Researcher: The target is a hemerythrin-like domain-containing protein from Cyanobacteriota. Its site spans helices and loops, mixing hydrophobic and charged side chains.

Target sequence: MNNAAQEERTKFMADLEGITKIVQTIAQQKQGQSLELLAILRLLERLHQEIRDNFFQEALPDNRQALYALLRDIEMSGGWPYIHRMKLQALLSNFLPEPEESSTQE

Starting design, an 88-residue minibinder with three helices: MSERERVLESFKSLIKAFVGAIFRRLAKGGNSAEEAARFRRYAERALIFLDWLEDEGTPVDDEGNTYEGYRNALREVIRAYEEMERAN

A model of the two together, with the target as the first chain:
């Protein structure tokens, strides 16, 4: 990594820390105020969705080797920040009303 | 667990997260033609990712679903987004 790339990474990490501190400061100021804290949570959810849906998906590699390298790097960095808890059956309920294994009738 | 197995588990997690986002966006509604086109393309990309993961010879997830089940669901979502694109 050359000096220009290292400086850019350092600035990026400092920007992330700055965002963290601002959000934490605002949340602390609103301690005990449920509706205002909920507004912060809604903002964070919206920003998460916008980055995921408009930037991260576009940034995924278009070739198999590059995708696997990215996945390897993510695993080495502590894994995914997003934990999916919904079962696929729940997501598919509107398109596959019954699993074939559960819906067998003569 | 080997490094390969960990990477494949990460790939499964990626697919679940992206399929989830695609379906949740459809369920939310209010999609513009541009949003529908974008999420249709994401669903098409997810089909490609499924092909790559299937080539590794692993189950698609730990919930008992099949690759064809995922594909059928994604094809239905693609049709839904295509219809939204035409409605505008």
């Amino acid at each position: 990594m050359n000096n220009a790339a290292q400086e850019e990474r350092t600035k990026f990490m400092a920007d992330l820390e700055g965002i963290t501190k601002i959000v934490q400061t605002i949340a602390q100021q609103k301690q005990g105020q449920s509706l205002e804290l909920l507004a912060i949570l809604r903002l964070l959810e919206r920003l998460h969705q916008e980055i995921r849906d408009n930037f991260f998906q576009e940034a995924l590699p278009d070739n198999r080797q590059a995708l696997y390298a990215l996945l390897r790097d993510i695993e080495m960095s502590g894994g995914w920040p997003y934990i999916h808890r919904m079962k696929l059956q729940a997501l598919l309920s509107n398109f596959l009303p019954e699993p074939e294994e559960s819906s067998t009738q003569e | 667990m080997s490094e390969r197995e960990r990477v494949l588990e990460s790939f499964k997690s990626l697919i679940k997260a992206f399929v989830g986002a695609i379906f949740r966006r459809l369920a939310k509604g209010g999609n513009s033609a541009e949003e529908a086109a974008r999420f249709r393309r994401y669903a098409e990309r997810a089909l490609i990712f499924l092909d790559w993961l299937e080539d590794e010879g692993t189950p698609v997830d730990d919930e008992g679903n099949t690759y064809e089940g995922y594909r059928n669901a994604l094809r239905e979502v693609i049709r839904a987004y295509e219809e939204m694109e035409r409605a505008n």

Modeller: Every structure and every effect on binding here is computed by a predictive model, not measured. Each mutant is built on the best design so far and compared with it.

Researcher: What does changing phenylalanine 49 to tyrosine do in the binder's second helix?

Modeller: The modelled interaction gets stronger, and the change is kept. The ring still rests against target Leu60 and Leu67, and its new hydroxyl hydrogen-bonds to the backbone of Pro61, which probably explains the gain.

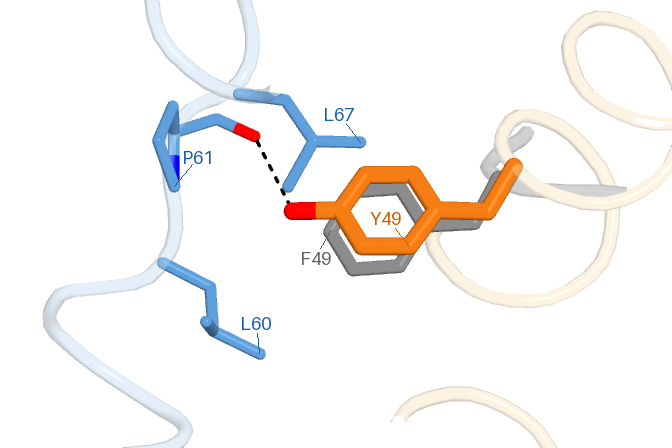
Phenylalanine 49 (gray, old) to tyrosine (orange, new), with target Leu60, Pro61 and Leu67 in blue. These views use one predicted model apiece and draw its polar contacts as dashes; some don't hold up in repeat predictions, and the text doesn't count them.

Researcher: And leucine 14 to phenylalanine in the first helix, with arginine 41 to glycine in the second?

Modeller: That mutant is predicted to bind worse. Phe14 keeps leucine's contact with target Trp80 and adds Leu60 and Leu71, while Gly41 gives up a glancing contact with target Glu58. Glycine may destabilize the helix, but neither change can be blamed alone.

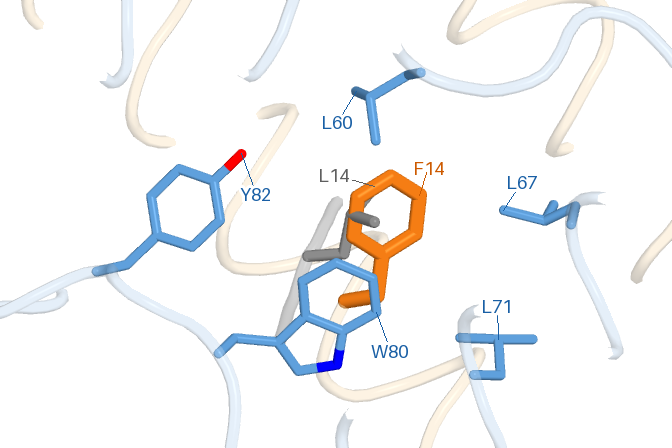
Leucine 14 to phenylalanine, with target Leu60, Leu71 and Trp80.

Researcher: What about arginine 38 to glycine, in the second helix?

Modeller: It is expected to hurt. Arginine hydrogen-bonds to target Asn54, whereas glycine only grazes Gln57, and neighbouring contacts rearrange. A more flexible helix could be the cause.

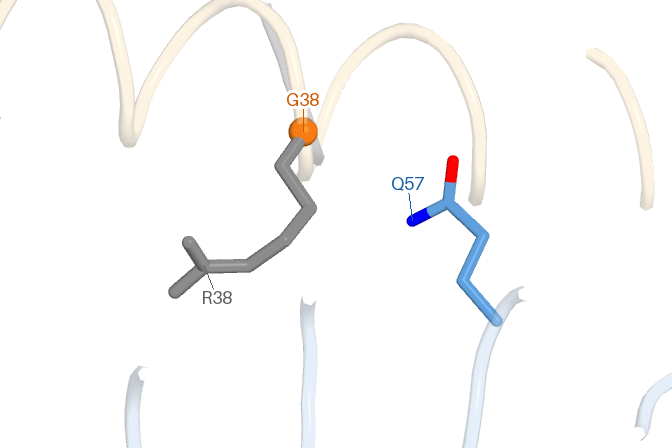
Arginine 38 to glycine near target Gln57, with the old binder overlaid on the new pose.

Researcher: Alanine 17 to isoleucine, in the first helix?

Modeller: This is predicted to bind far better and carries forward. Alanine hardly reaches target His84, while isoleucine lies against Arg52 and Trp80. The larger hydrophobic side chain seems to fill space that a methyl group leaves empty.

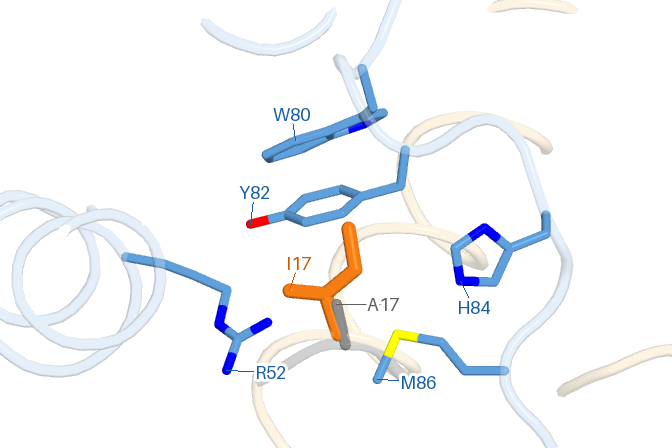
Alanine 17 to isoleucine, with target Arg52, Trp80 and His84.

Researcher: How about serine 13 to threonine in the first helix, plus glycine 69 to aspartate in the third?

Modeller: Together they are expected to help, so both stay. Thr13 retains serine's contact with target Trp80 and adds Arg85. Asp69 brushes target Leu88, where glycine has no steady partner. Extra packing or a steadier helix might contribute, but the two changes cannot be separated.

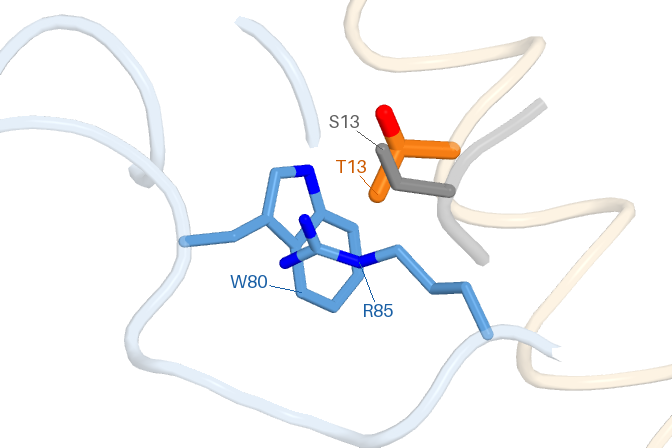
Serine 13 to threonine, with target Trp80 and Arg85.

Researcher: What happens with tyrosine 49 to isoleucine?

Modeller: The modelled interaction gets much weaker. Isoleucine touches target Leu67 but loses Leu60 and the hydrogen bond to Pro61. It appears too short to reach that loop.

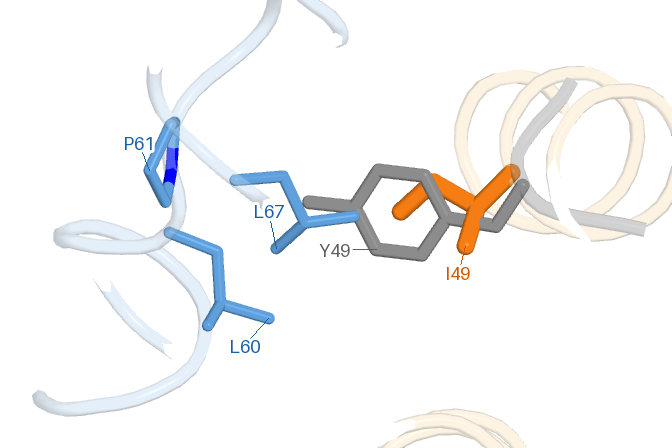
Tyrosine 49 to isoleucine, with target Leu60, Pro61 and Leu67.

Researcher: And phenylalanine 18 to glutamine, in the first helix?

Modeller: It is predicted to bind better, becoming the best design so far. Glutamine keeps the contact with target Leu60 and drops Gln57. Meanwhile, binder Arg45 settles against target Leu60 and forms a salt bridge with Asp62. Removing the bulky ring may let this region fit more closely.

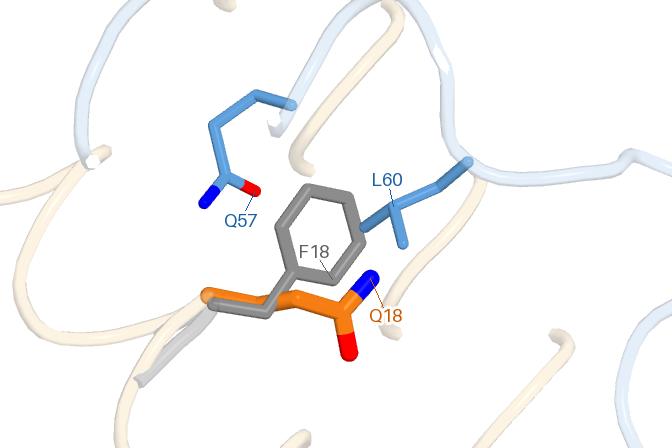
Phenylalanine 18 to glutamine, with target Gln57 and Leu60.

Researcher: Aspartate 55 to glutamate, in the second helix?

Modeller: Predicted binding is about the same, so aspartate stays. Either acid forms a salt bridge with target Arg64, suggesting that extra reach is unnecessary.

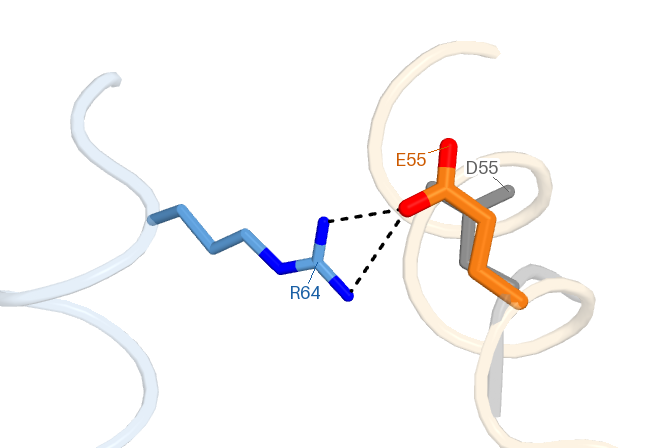
Aspartate 55 to glutamate, with target Arg64.

Researcher: What about phenylalanine 11 to isoleucine in the first helix, together with tyrosine 49 to phenylalanine?

Modeller: The pair is expected to hurt. Ile11 holds on to target Tyr68 and Leu71 but loses Leu67. Phe49 keeps only Leu67, losing target Leu60 and the bond to Pro61. Both changes plausibly contribute.

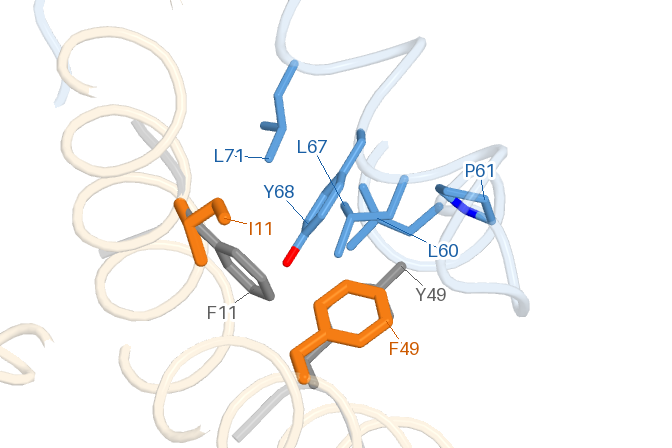
Phenylalanine 11 to isoleucine and tyrosine 49 to phenylalanine, with target Leu60, Pro61, Leu67, Tyr68 and Leu71.

Researcher: And phenylalanine 11 to valine on its own?

Modeller: That is predicted to bind far worse. The ring spans Leu67, Tyr68 and Leu71 on a target helix, while valine reaches only Leu71. Binder Glu56 also stops resting against target Tyr68. A small side chain apparently cannot cover this broad hydrophobic patch.

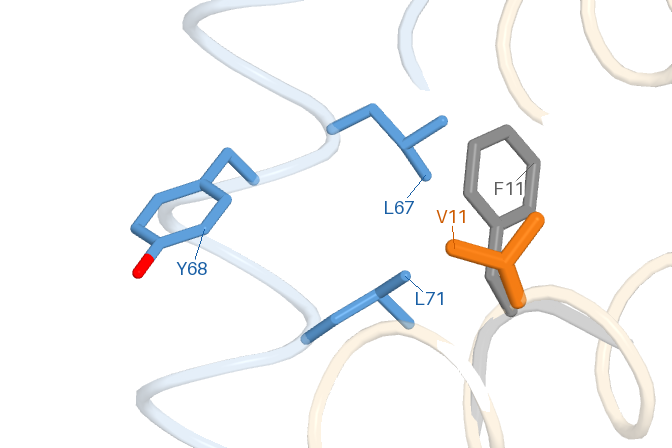
Phenylalanine 11 to valine, with target Leu67, Tyr68 and Leu71.

Researcher: How does threonine 13 to leucine fare?

Modeller: The modelled interaction is essentially unchanged, and threonine remains. Both sit against target Trp80 and Arg85, so threonine's hydroxyl seems dispensable.

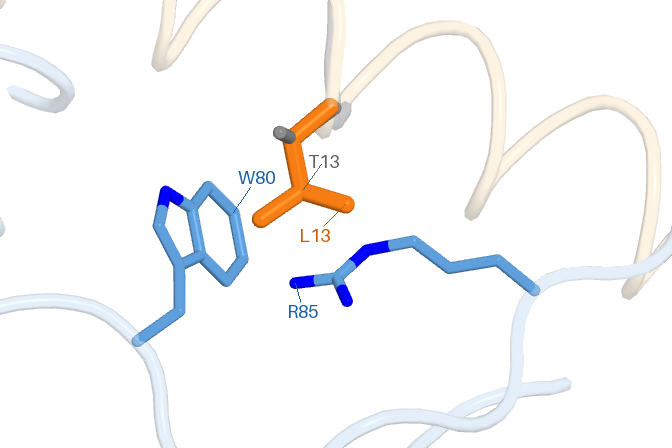
Threonine 13 to leucine, with target Trp80 and Arg85.

Researcher: Tyrosine 49 to leucine?

Modeller: The modelled interaction weakens. Like isoleucine, leucine keeps target Leu67 but loses Leu60 and the Pro61 hydrogen bond. Hydrophobicity alone seems a poor substitute for tyrosine's length and polar tip.

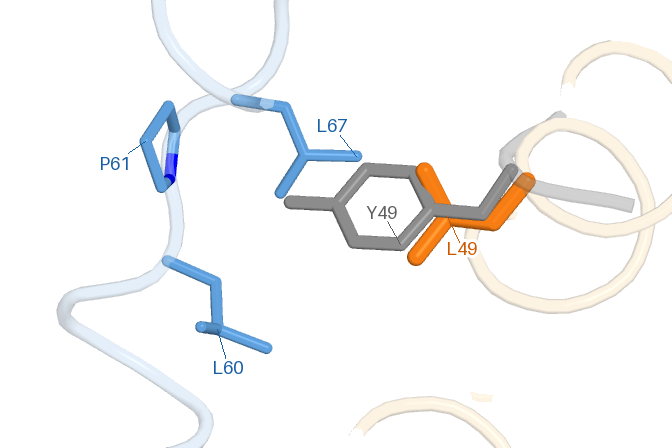
Tyrosine 49 to leucine, with target Leu60, Pro61 and Leu67.

Researcher: What does phenylalanine 39 to aspartate do in the second helix?

Modeller: It makes little predicted difference and is not kept. Phenylalanine only skims target Asp53, and aspartate makes no lasting contact. Target Asn54 swaps its hydrogen bond from binder Arg38 to Arg25.

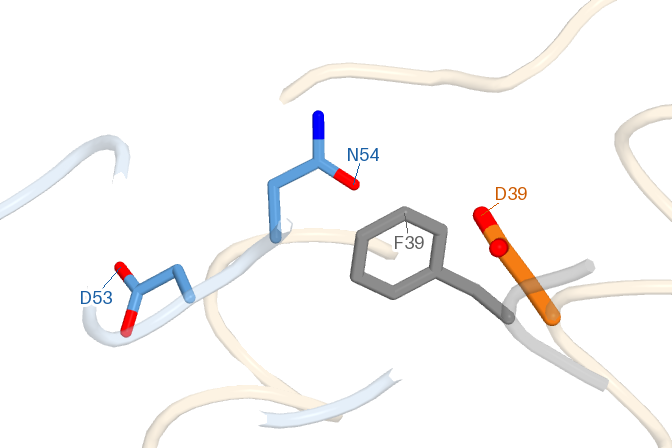
Phenylalanine 39 to aspartate, with target Asp53 and Asn54.

Researcher: And phenylalanine 39 to tyrosine?

Modeller: Expected binding stays level, so phenylalanine remains. Tyrosine turns the faint contact with target Asp53 into a hydrogen bond to its backbone. The contacts do not explain why this brings no gain.

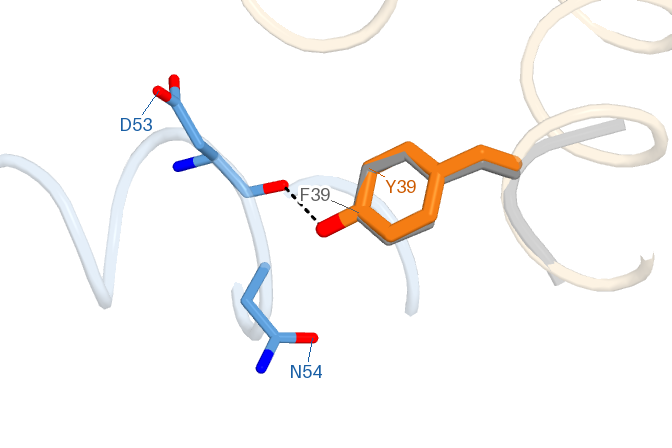
Phenylalanine 39 to tyrosine, with target Asp53 and Asn54.

Researcher: What about arginine 38 to leucine?

Modeller: It is predicted to bind about as well, and arginine stays. Leucine loses the bond to target Asn54 and scarcely meets Glu58. That bond therefore looks optional, and glycine's penalty here more likely reflects its poor support for a helix.

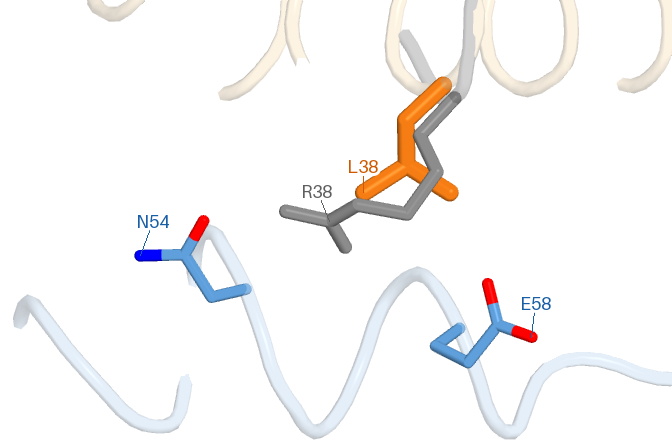
Arginine 38 to leucine, with target Asn54 and Glu58.

Researcher: Glycine 20 to valine, in the first helix?

Modeller: This change is expected to hurt. Glycine just grazes target Leu91, while valine presses against Met86 and Leu91. However, binder Thr13 loses target Arg85, and binder Ala21 shifts from target Asp53 and Gln57 to Arg52. The added bulk may nudge the helix out of place.

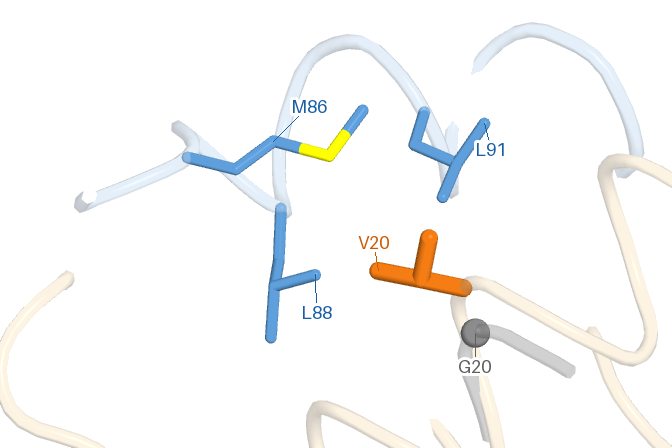
Glycine 20 to valine, with target Met86, Leu88 and Leu91.

Researcher: And glutamate 56 to arginine in the second helix, with glutamate 63 to lysine in the following loop?

Modeller: The modelled interaction becomes far weaker. Arg56 loses glutamate's salt bridge to target Arg64, along with its hydrogen bond and packing with Tyr68. Lys63 leaves target Lys87 and only brushes Gln89. Binder Asp55 loses its bridge to Arg64 too. Repulsion from the target's positive residues is a likely cause, though each change's share is unknown.

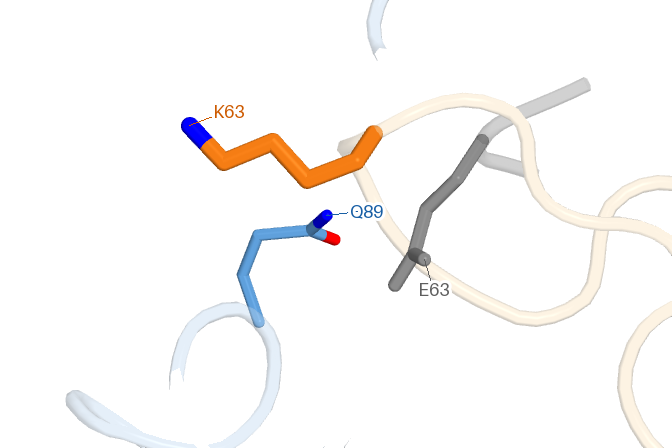
Glutamate 63 to lysine near target Gln89, with the old binder overlaid on the new pose.

Researcher: Which design ranks best overall?

Modeller: The one combining phenylalanine 49 to tyrosine, alanine 17 to isoleucine, serine 13 to threonine, glycine 69 to aspartate and phenylalanine 18 to glutamine. It is predicted to bind far better than the start, with a confidently modelled interface.

Its sequence: MSERERVLESFKTLIKIQVGAIFRRLAKGGNSAEEAARFRRYAERALIYLDWLEDEGTPVDDEGNTYEDYRNALREVIRAYEEMERAN

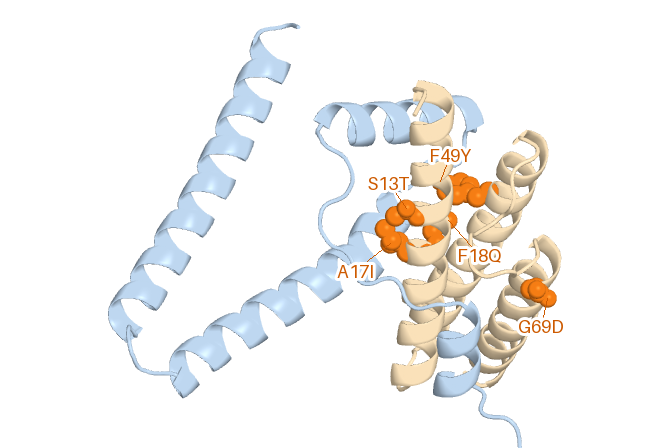
The final complex, with the target pale blue, the binder pale orange and side chains that differ from the start as orange spheres.

Researcher: So what does this target want from a binder?

Modeller: The predictions favor aromatic cover for its hydrophobic patch: binder Phe11 across target Leu67, Tyr68 and Leu71, and binder Tyr49 against Leu60 and Leu67, bonding to the Pro61 backbone. They also favor a hydrophobic side chain like isoleucine at binder position 17, beside target Trp80, and glutamine over phenylalanine at 18. Threonine and leucine serve equally at 13, and position 39 is tolerant.

Around target Arg64 and Lys87, the predictions favor keeping the binder's acids at 55, 56 and 63. They argue against reversing the charges at 56 and 63 together, smaller aliphatic side chains at 11 or 49, glycine at 38, and valine's bulk at 20.